# Sequence Changes in a 66-Residue Minibinder Against a Bacterial Protease-Like Domain

The target is a putative ATP-dependent zinc protease domain-containing protein from Bacteria.

Target sequence: MRPAKPPLPTIGWREWTSLPELGISQVKPKIDTGARSSSLHARHIEIFQRDGSDWVRFEVQPVQRRKEPRIVCEAPVLEQRYVKSSSGHTTRRVVIRTTLELAGQSWAIDLTLASRDQMGFRMLLGREAVRGRFLVDPAKSYLQSQRPKRRLKKKQPKGKKPKEE

Starting binder sequence: ERYVTFREAYEEVRRYAERFPEHFRALLEFMERRLEEGLYPKVDEETLRHILETSRRRARALARAQ

The predicted pose of the binder on its target:
Amino acid sequence: MRPAKPPLPTIGWREWTSLPELGISQVKPKIDTGARSSSLHARHIEIFQRDGSDWVRFEVQPVQRRKEPRIVCEAPVLEQRYVKSSSGHTTRRVVIRTTLELAGQSWAIDLTLASRDQMGFRMLLGREAVRGRFLVDPAKSYLQSQRPKRRLKKKQPKGKKPKEE
Amino acid sequence: ERYVTFREAYEEVRRYAERFPEHFRALLEFMERRLEEGLYPKVDEETLRHILETSRRRARALARAQ
């Protein structure tokens, strides 16, 4: 039996996270308690058969307002959902299940692949992903996270590289 | 019911990464970071089962493509 449950940690309305099974070391979701489900902005979404089951291939550009890096991902299709827009049109969206790392916790979440971002955010985390794990402070950003360091940081000083260290 | 430990999941993923490094590198690096930081308890059993299940499906598919 576990000890008494500690109070839930608080996260801001946006945080830095990772999706390690997809090879995404940094991505910044908006935490949206007004949405039930979570979504990930993806391009070139293609369903294909692998070993007798549906898989999906897609591309993610995890840094807002940047086209690089471009990360090609593949994952089993968990399900396909029909989503109705405000205009009344129904579209079919692919859902995957993958590991999220946030605020020192890692757990499996369901992500709907979306062809449009959410006001510049590449990912949206809804109530199903965060309920029971965090309180959300709408006045704060990055309360439990810092931007992960990137390997691109090492390339900036290469302009001094006429001589190798 | 036998639970899945982080170390058991890590060892299985490491074996897959030896055979298929391009497909398992990021996951292996994530698990290695958790080991180095001593934070494995923050990956619950349900998530470890998910990681293993998905990894087994991926590895099986890759082996058949050879």
């Amino acid at each position: 039996m576990r000890p008494a449950k500690p109070p839930l940690p608080t996260i801001g309305w946006r945080e830095w996270t990772s999706l390690p099974e997809l090879g995404i070391s940094q991505v910044k979701p908006k935490i949206d308690t007004g949405a039930r489900s979570s979504s990930l902005h993806a391009r070139h979404i293609e369903i294909f058969q692998r070993d007798g089951s549906d898989w999906v291939r897609f591309e993610v550009q995890p840094v807002q307002r940047r086209k690089e890096p471009r990360i090609v991902c593949e994952a089993p299709v968990l399900e396909q959902r029909y989503v109705k827009s405000s205009s009344g049109h129904t579209t079919r969206r692919v859902v995957i299940r993958t590991t999220l790392e946030l605020a020192g916790q890692s757990w499996a979440i369901d992500l709907t692949l979306a062809s449009r971002d959410q006001m510049g955010f590449r990912m949206l985390l809804g109530r199903e992903a965060v309920r029971g794990r965090f309180l959300v402070d709408p006045a704060k950003s990055y309360l439990q996270s810092q931007r992960p360091k990137r390997r691109l940081k090492k390339k900036q000083p290469k302009g001094k590289k006429p001589k190798e260290e | 019911e036998r639970y899945v430990t982080f170390r058991e999941a890590y060892e299985e993923v490491r074996r897959y990464a030896e055979r298929f490094p391009e497909h398992f590198r990021a996951l292996l690096e994530f698990m290695e970071r958790r080991l180095e930081e001593g934070l494995y308890p923050k990956v619950d059993e349900e998530t470890l089962r998910h990681i293993l299940e998905t990894s087994r499906r991926r590895a099986r598919a890759l082996a058949r493509a050879q």

All structures and all effects on binding reported here come from computer prediction; none has been measured.

## 1. Trial 1: F30->Y, R57->L and R60->A

The starting design is the first current lead. In its helix 2, F30 lies against P20, E101 and S106 of the target. In helix 3, R57 hydrogen-bonds to target S53 and rests on W55 and P76, while R60 makes only slight contact with D51.

When these three mutations are introduced into the current lead, predicted binding to the target declines. Y30 keeps its neighbors and adds a hydrogen bond to S106, but L57 retains only W55, and A60 has no lasting contact. The likely cost is polar contact in helix 3, since leucine cannot replace the hydrogen bond to S53. The three effects are not separated, and the lead stays unchanged.

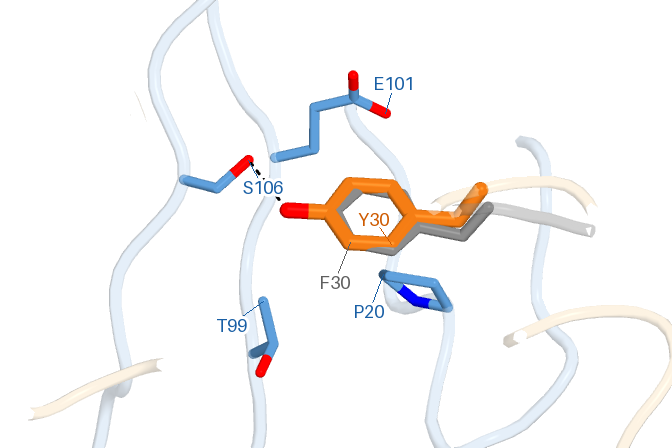
Close-up of F30->Y, with the old side chain in gray, the new one in orange and target residues P20, T99, E101 and S106 in blue. In every panel, a dashed line is a polar contact in that particular model; the text follows the consensus of the predictions, so the two can differ.

## 2. Trial 2: A61->I

Binder A61, in helix 3, sits against R50 on a target strand.

The predicted grip of the A61->I variant on the target loosens. I61 still meets R50 and also reaches W55, yet T47, elsewhere in helix 3, loses its hydrogen bond to the backbone of target A108. Perhaps the bulkier side chain crowds this spot, so that one added contact costs another. The mutation is not kept.

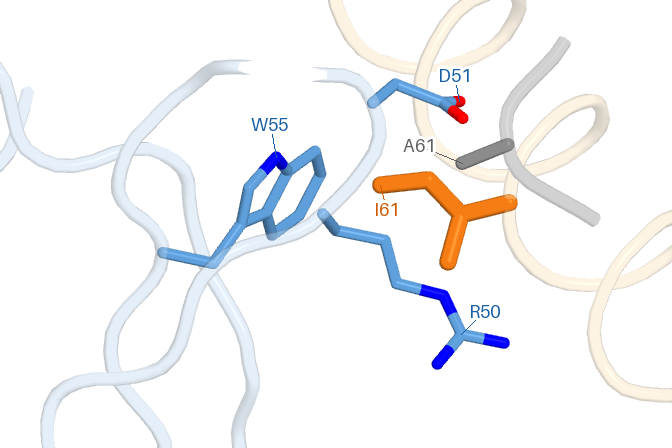
Close-up of A61->I with target residues R50, D51 and W55.

## 3. Trial 3: R33->N, D44->R and R64->D

R33, in helix 2, forms a salt bridge with target E101. D44, in a binder loop, lightly meets S106 and R133. R64, in helix 3, contacts D51 and forms a salt bridge with it.

The binder with these mutations should, by prediction, bind the target far less avidly than the current lead. The model no longer places it reliably on the target, so no new contacts can be read. A plausible contributor is R64->D, which sets a negative side chain near the negative D51, though the trial does not isolate it. The lead is unchanged.

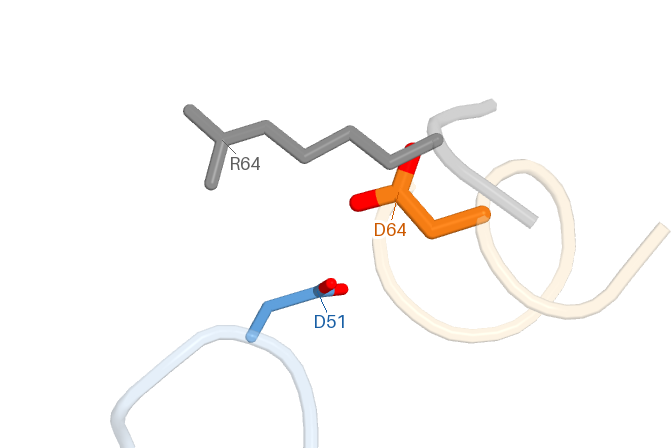
Close-up of R64->D with target residue D51.

## 4. Trial 4: H50->N, R60->H and R64->H

H50, in helix 3, hydrogen-bonds to target E21 and also touches R97 and A108. R60 makes slight contact with D51, and R64 holds the same residue through a salt bridge.

With this trio, the overall complex is predicted to be much more loosely bound. Its placement on the target is too uncertain to show what the new side chains do. Asparagine is smaller than histidine and may not span the same set of neighbors at position 50, but the two arginine replacements could matter as well. None of the three is carried forward.

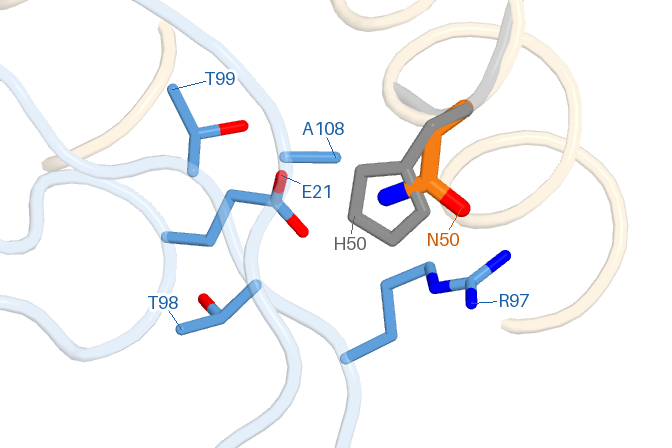
Close-up of H50->N, laid onto the earlier design's pose, with target residues E21, R97, T98, T99 and A108.

## 5. Trial 5: K42->S, T47->K and T54->V

K42, in a loop, has minor contact with target G104 and S106. In helix 3, T47 sits against W107 and hydrogen-bonds to the backbone of A108, while T54 rests on P76.

When K42->S, T47->K and T54->V enter the current lead together, predicted binding to the target declines sharply. No dependable interface emerges from the model. One possible reason is that K47 brings a long, charged side chain to a place where a small, neutral one had fitted beside W107. The shared result cannot be assigned to any one change, and the lead stands.

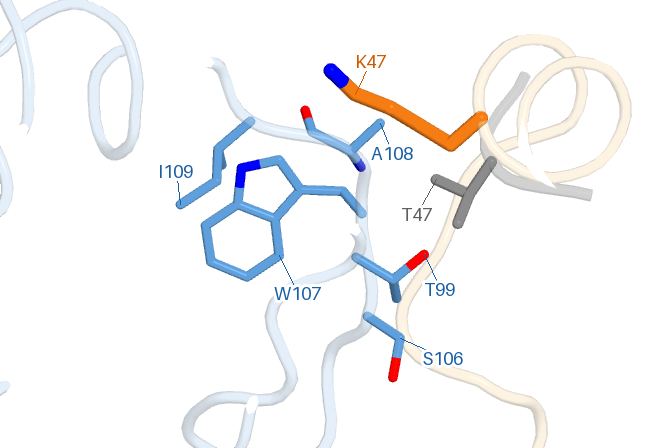
Close-up of T47->K, laid onto the earlier design's pose, with target residues T99, S106, W107, A108 and I109.

## 6. Trial 6: R34->Y, K42->Y and R57->A

R34, in helix 2, forms a salt bridge with target E101 and hydrogen-bonds to the backbone of G104. K42 lightly meets G104 and S106. R57 hydrogen-bonds to S53 and lies against W55 and P76.

The predicted grip of this triple variant on the target loosens. Y34 exchanges the salt bridge for hydrogen bonds to E101 and S106, and lies against both. Y42 has only a slight contact with S106, while A57 has no steady contact at all. The loss of R57's long, polar side chain probably contributes, but the trial does not test R34->Y alone. The lead keeps all three original residues.

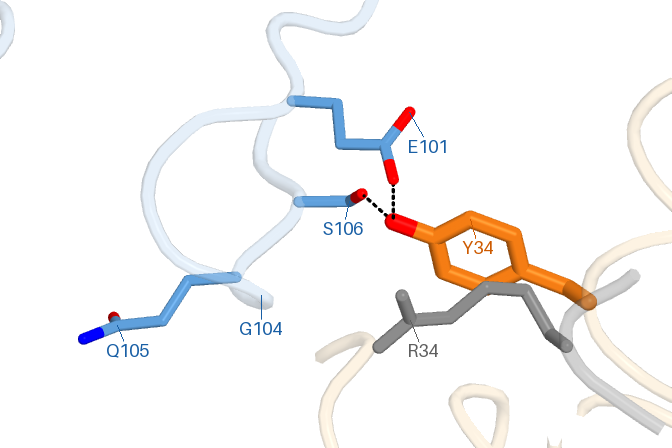
Close-up of R34->Y with target residues E101, G104, Q105 and S106.

## 7. Trial 7: L27->P

L27, in helix 2, makes light contact with P20 and E21, both in a target helix.

The binder with L27->P should, by prediction, bind the target far less avidly than the current lead. The modelled complex is too uncertain for its contacts to be described. Proline disfavors the interior of a helix because its backbone nitrogen has no hydrogen to share, so damage to helix 2 is a likely reason. L27 remains.

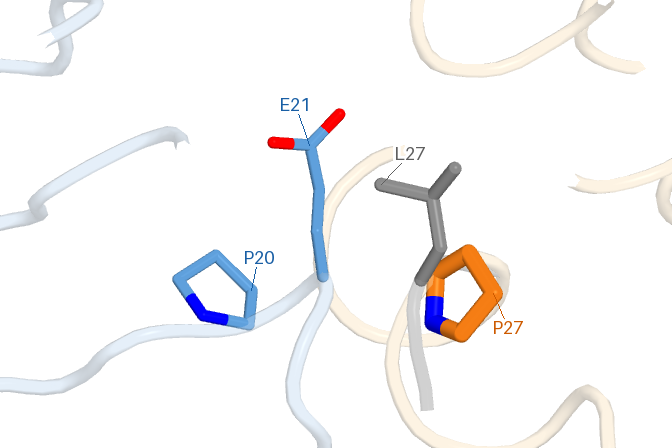
Close-up of L27->P with target residues P20 and E21.

## 8. Trial 8: F30->W, T47->D and R57->Y

F30 lies against target P20, E101 and S106. T47 touches W107 and hydrogen-bonds to the A108 backbone, and R57 reaches S53, W55 and P76.

With these three mutations, the overall complex is predicted to be much more loosely bound. Where the new side chains would settle cannot be judged from the model. Tryptophan is larger than phenylalanine and may not fit the space at position 30, although either of the other changes could also be responsible. The lead is not altered.

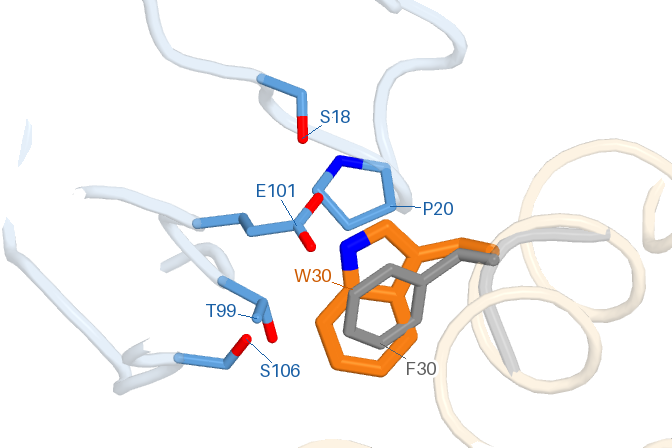
Close-up of F30->W, laid onto the earlier design's pose, with target residues S18, P20, T99, E101 and S106.

## 9. Trial 9: A26->E, K42->H and R58->Q

A26, in helix 2, sits against target G23. K42 has slight contact with G104 and S106, and R58, in helix 3, hydrogen-bonds to the backbone of E74.

When this set is introduced into the current lead, predicted binding to the target declines. E26 still meets G23 and H42 keeps K42's minor contacts, but Q58 touches W55 instead of bonding to E74. Glutamine is shorter than arginine and uncharged, which may explain the lost hydrogen bond. How much each mutation costs remains open, and none is retained.

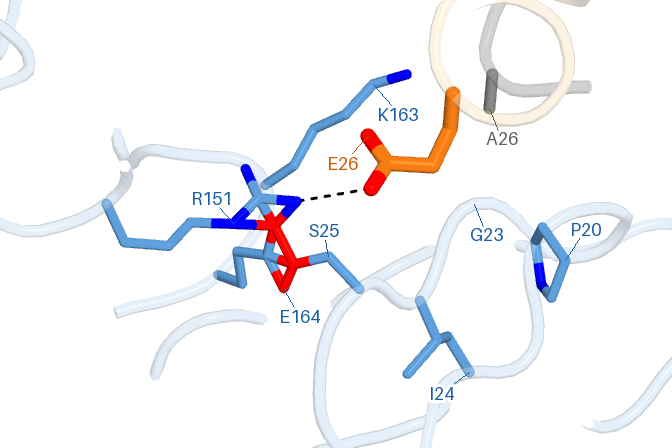
Close-up of A26->E with target residues P20, G23, I24, S25, R151, K163 and E164.

## 10. Trial 10: V43->I, R58->E and R64->Y

V43, in a loop, lightly meets target S106. R58 hydrogen-bonds to the E74 backbone, and R64 forms its salt bridge with D51.

The predicted grip of this variant on the target loosens greatly. The model offers no trustworthy arrangement of the interface. R58->E places a negative charge near the negative E74, where repulsion is plausible, while R64->Y removes a positive charge near D51. The data do not divide the loss between them, and the lead is unchanged.

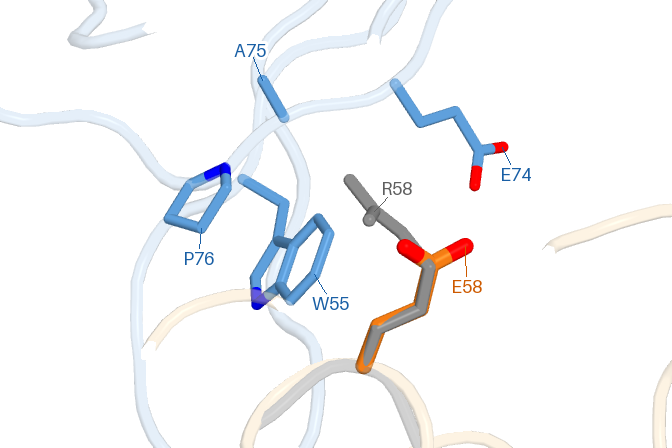
Close-up of R58->E, laid onto the earlier design's pose, with target residues W55, E74, A75 and P76.

## 11. Trial 11: D44->R, H50->F and A61->K

D44 makes slight contact with target S106 and R133. H50 hydrogen-bonds to E21 and touches R97 and A108, and A61 sits against R50.

The binder with these mutations should, by prediction, bind the target far less avidly than the current lead. Its pose is unreliable, so new contacts are unknown. F50 is aromatic, as histidine is, but cannot hydrogen-bond to E21 through its side chain, which may be part of the cost. The other two mutations may contribute too. All three are dropped.

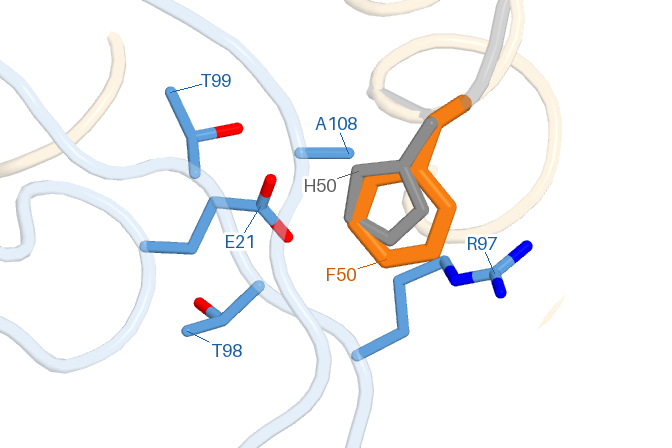
Close-up of H50->F, laid onto the earlier design's pose, with target residues E21, R97, T98, T99 and A108.

## 12. Trial 12: R64->N

R64, in helix 3, lies against target D51 and forms a salt bridge with it.

With R64->N, the overall complex is predicted to be about as tightly bound as before. N64 hydrogen-bonds to D51, and R34 gains a hydrogen bond to S106. A neutral polar side chain can apparently stand in for the charged one here, perhaps because it still offers D51 a polar partner. The mutation brings no predicted gain, so R64 stays in the lead.

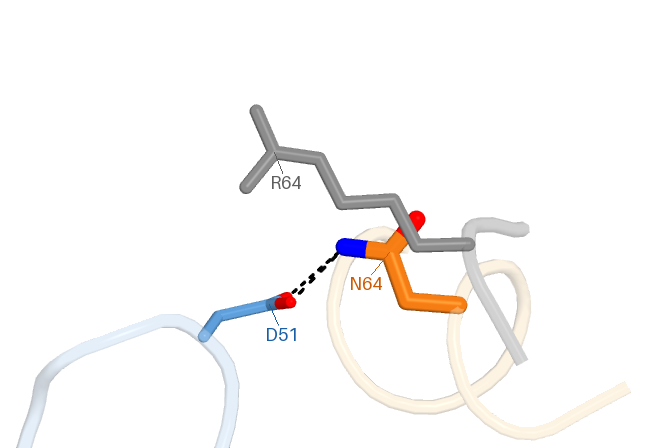
Close-up of R64->N with target residue D51.

## 13. Trial 13: A26->K

A26, in helix 2, sits against target G23.

When A26->K is introduced into the current lead, predicted binding to the target declines. K26 still meets G23 and no other contact changes, so the contacts alone do not explain the loss. A long, charged side chain may simply suit this position less well than a small one. Alanine is retained.

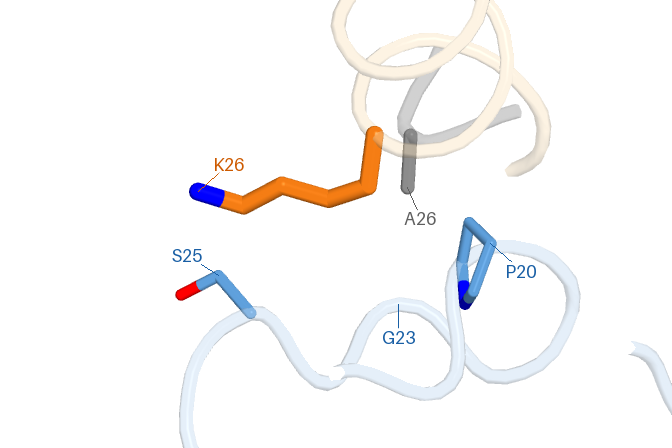
Close-up of A26->K with target residues P20, G23 and S25.

## 14. Trial 14: T54->N

T54, in helix 3, rests on target P76.

The predicted grip of the T54->N variant on the target tightens. N54 leaves P76 and hydrogen-bonds to E21. L27 now lies against E21, and A61 reaches W55, although T47 and R58 lose their hydrogen bonds to the backbones of A108 and E74. Asparagine's polar side chain probably suits the charged E21, and the new contacts appear to outweigh the losses. This variant becomes the current lead.

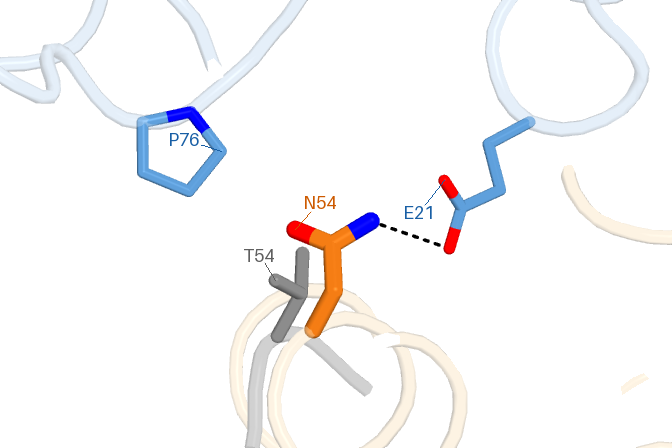
Close-up of T54->N with target residues E21 and P76.

## 15. Trial 15: R33->K, E36->K and T47->V

In the new lead, R33 forms a salt bridge with target E101, E36 in helix 2 has no steady target contact, and T47 sits against W107.

The binder with these mutations should, by prediction, bind the target far less avidly than the current lead. K33 has only a slight contact with E101, K36 still has none that lasts, and V47 keeps W107. The clearest change is the missing salt bridge: lysine carries the same charge as arginine but does not hold E101 here. That may not account for the whole drop. The lead keeps its original residues.

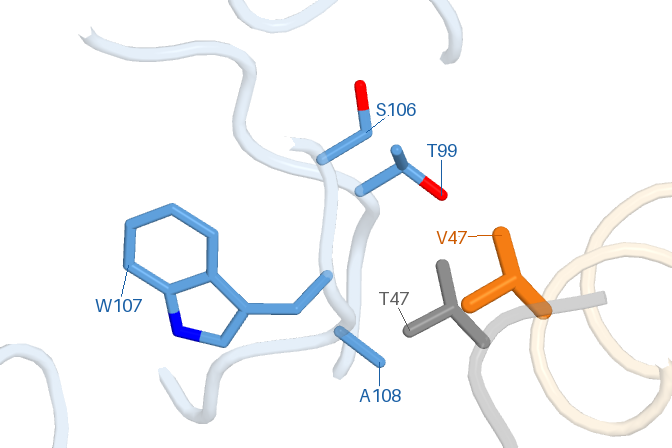
Close-up of T47->V with target residues T99, S106, W107 and A108.

## 16. Trial 16: L27->I

L27, in helix 2, lies against target P20 and E21.

With L27->I, the overall complex is predicted to be much more loosely bound. The model does not settle on a dependable pose. Isoleucine matches leucine in size and polarity, so simple chemistry offers no clear explanation. L27 stays.

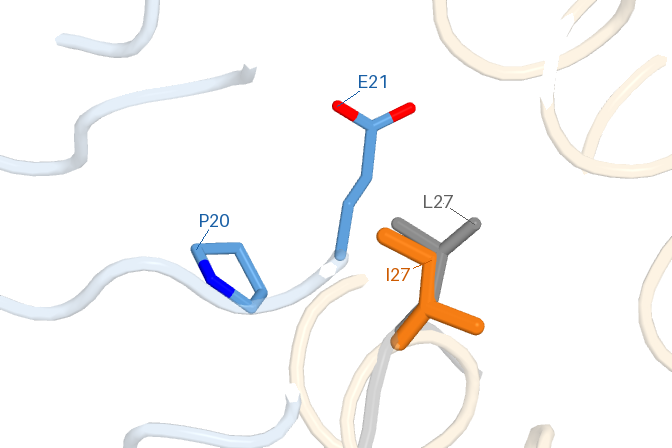
Close-up of L27->I with target residues P20 and E21.

## 17. Trial 17: A26->G, L27->I and R34->Y

All three positions are in helix 2. A26 sits against target G23, L27 against P20 and E21, and R34 forms a salt bridge with E101 and hydrogen-bonds to the G104 backbone.

When the three mutations enter the current lead together, predicted binding to the target improves. G26 has light contact with P20 and G23. I27 keeps its neighbors and adds a hydrogen bond between its own backbone and that of P20. Y34 hydrogen-bonds to E101 and S106. Less bulk at position 26 may let helix 2 sit closer, but no single mutation can be credited. The triple variant becomes the current lead.

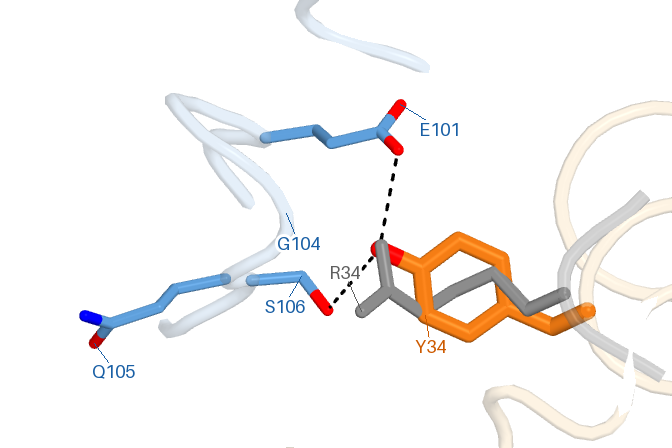
Close-up of R34->Y with target residues E101, G104, Q105 and S106.

## 18. Trial 18: F30->M, E36->R and K42->N

F30 lies against target P20, E101 and S106. E36 has no steady target contact, and K42 only a slight one with G104.

The predicted grip of this variant on the target tightens. M30 keeps all of F30's neighbors, R36 remains without a steady contact, and N42 still grazes G104. Elsewhere, Y34 now lies against S106 and H50 hydrogen-bonds to T99. N54 exchanges its hydrogen bond with E21 for direct contact, and R58 loses W55. Methionine evidently fills the same place without an aromatic ring, but the gain belongs to the set. The variant becomes the lead.

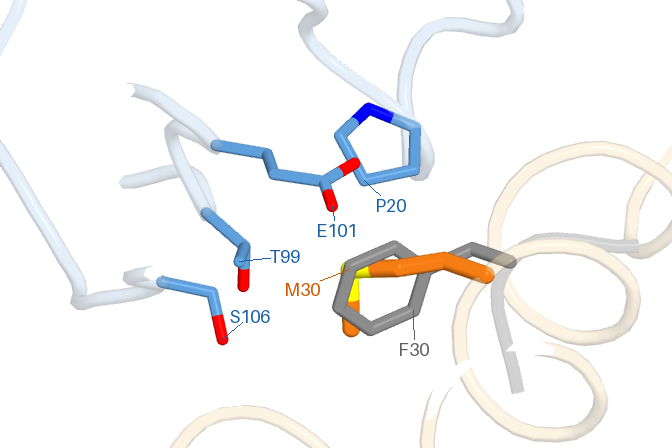
Close-up of F30->M with target residues P20, T99, E101 and S106.

## Final design

The last lead is the best design overall, and its predicted binding is far stronger than that of the starting binder. It carries A26->G, L27->I, F30->M, R34->Y, E36->R, K42->N and T54->N.

Final binder sequence: ERYVTFREAYEEVRRYAERFPEHFRGILEMMERYLREGLYPNVDEETLRHILENSRRRARALARAQ

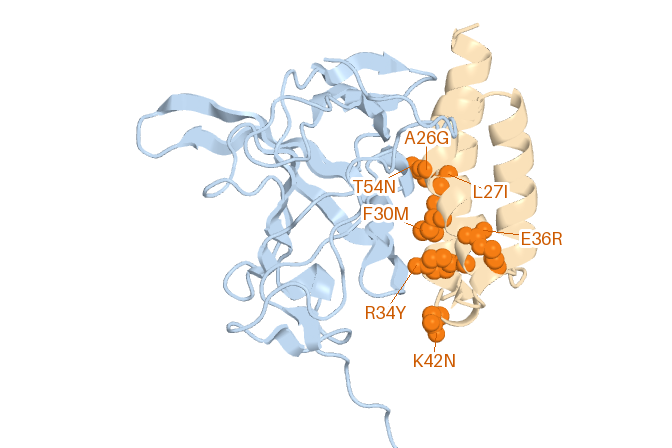
The whole final complex, with the target in pale blue, the binder in pale orange and the side chains that differ from the start shown as orange spheres.

## What this target wants from a binder

The predicted interface rests on two binder helices. In helix 2, the predictions favor a small residue at 26, near target G23: lysine alone lowers predicted binding, and glutamate appears in a weaker set. Position 27 needs a nonpolar side chain against P20 and E21, and proline should be avoided. Isoleucine is uncertain there, failing alone but succeeding beside A26->G and R34->Y. Position 30 accepts methionine in the best design, whereas the sets with tyrosine or tryptophan do worse. For target E101, the predictions favor arginine at 33; tyrosine at 34 works in the final context but also appears in a weaker set.

In helix 3, histidine at 50 serves E21 and T99 while touching R97, T98 and A108, and both sets that replace it fare much worse. Threonine at 47, beside W107, is likewise best left alone. Asparagine at 54 has the clearest support, having improved the prediction by itself. Arginine at 57 and 58 serves P76 and the E74 backbone, and every set that changes either is weaker. Alanine at 61 is preferred over isoleucine near R50 and W55.

Target D51 calls for polar or positive partners. R60 and R64 both form salt bridges with it in the final model, and asparagine at 64 is predicted to do about as well as arginine did in the starting design. A negative residue there is a poor choice on charge grounds, though it was tried only within a set. More broadly, the predictions favor matching charge and polarity at E21, D51 and E101 while avoiding extra bulk where the helices sit close to the target.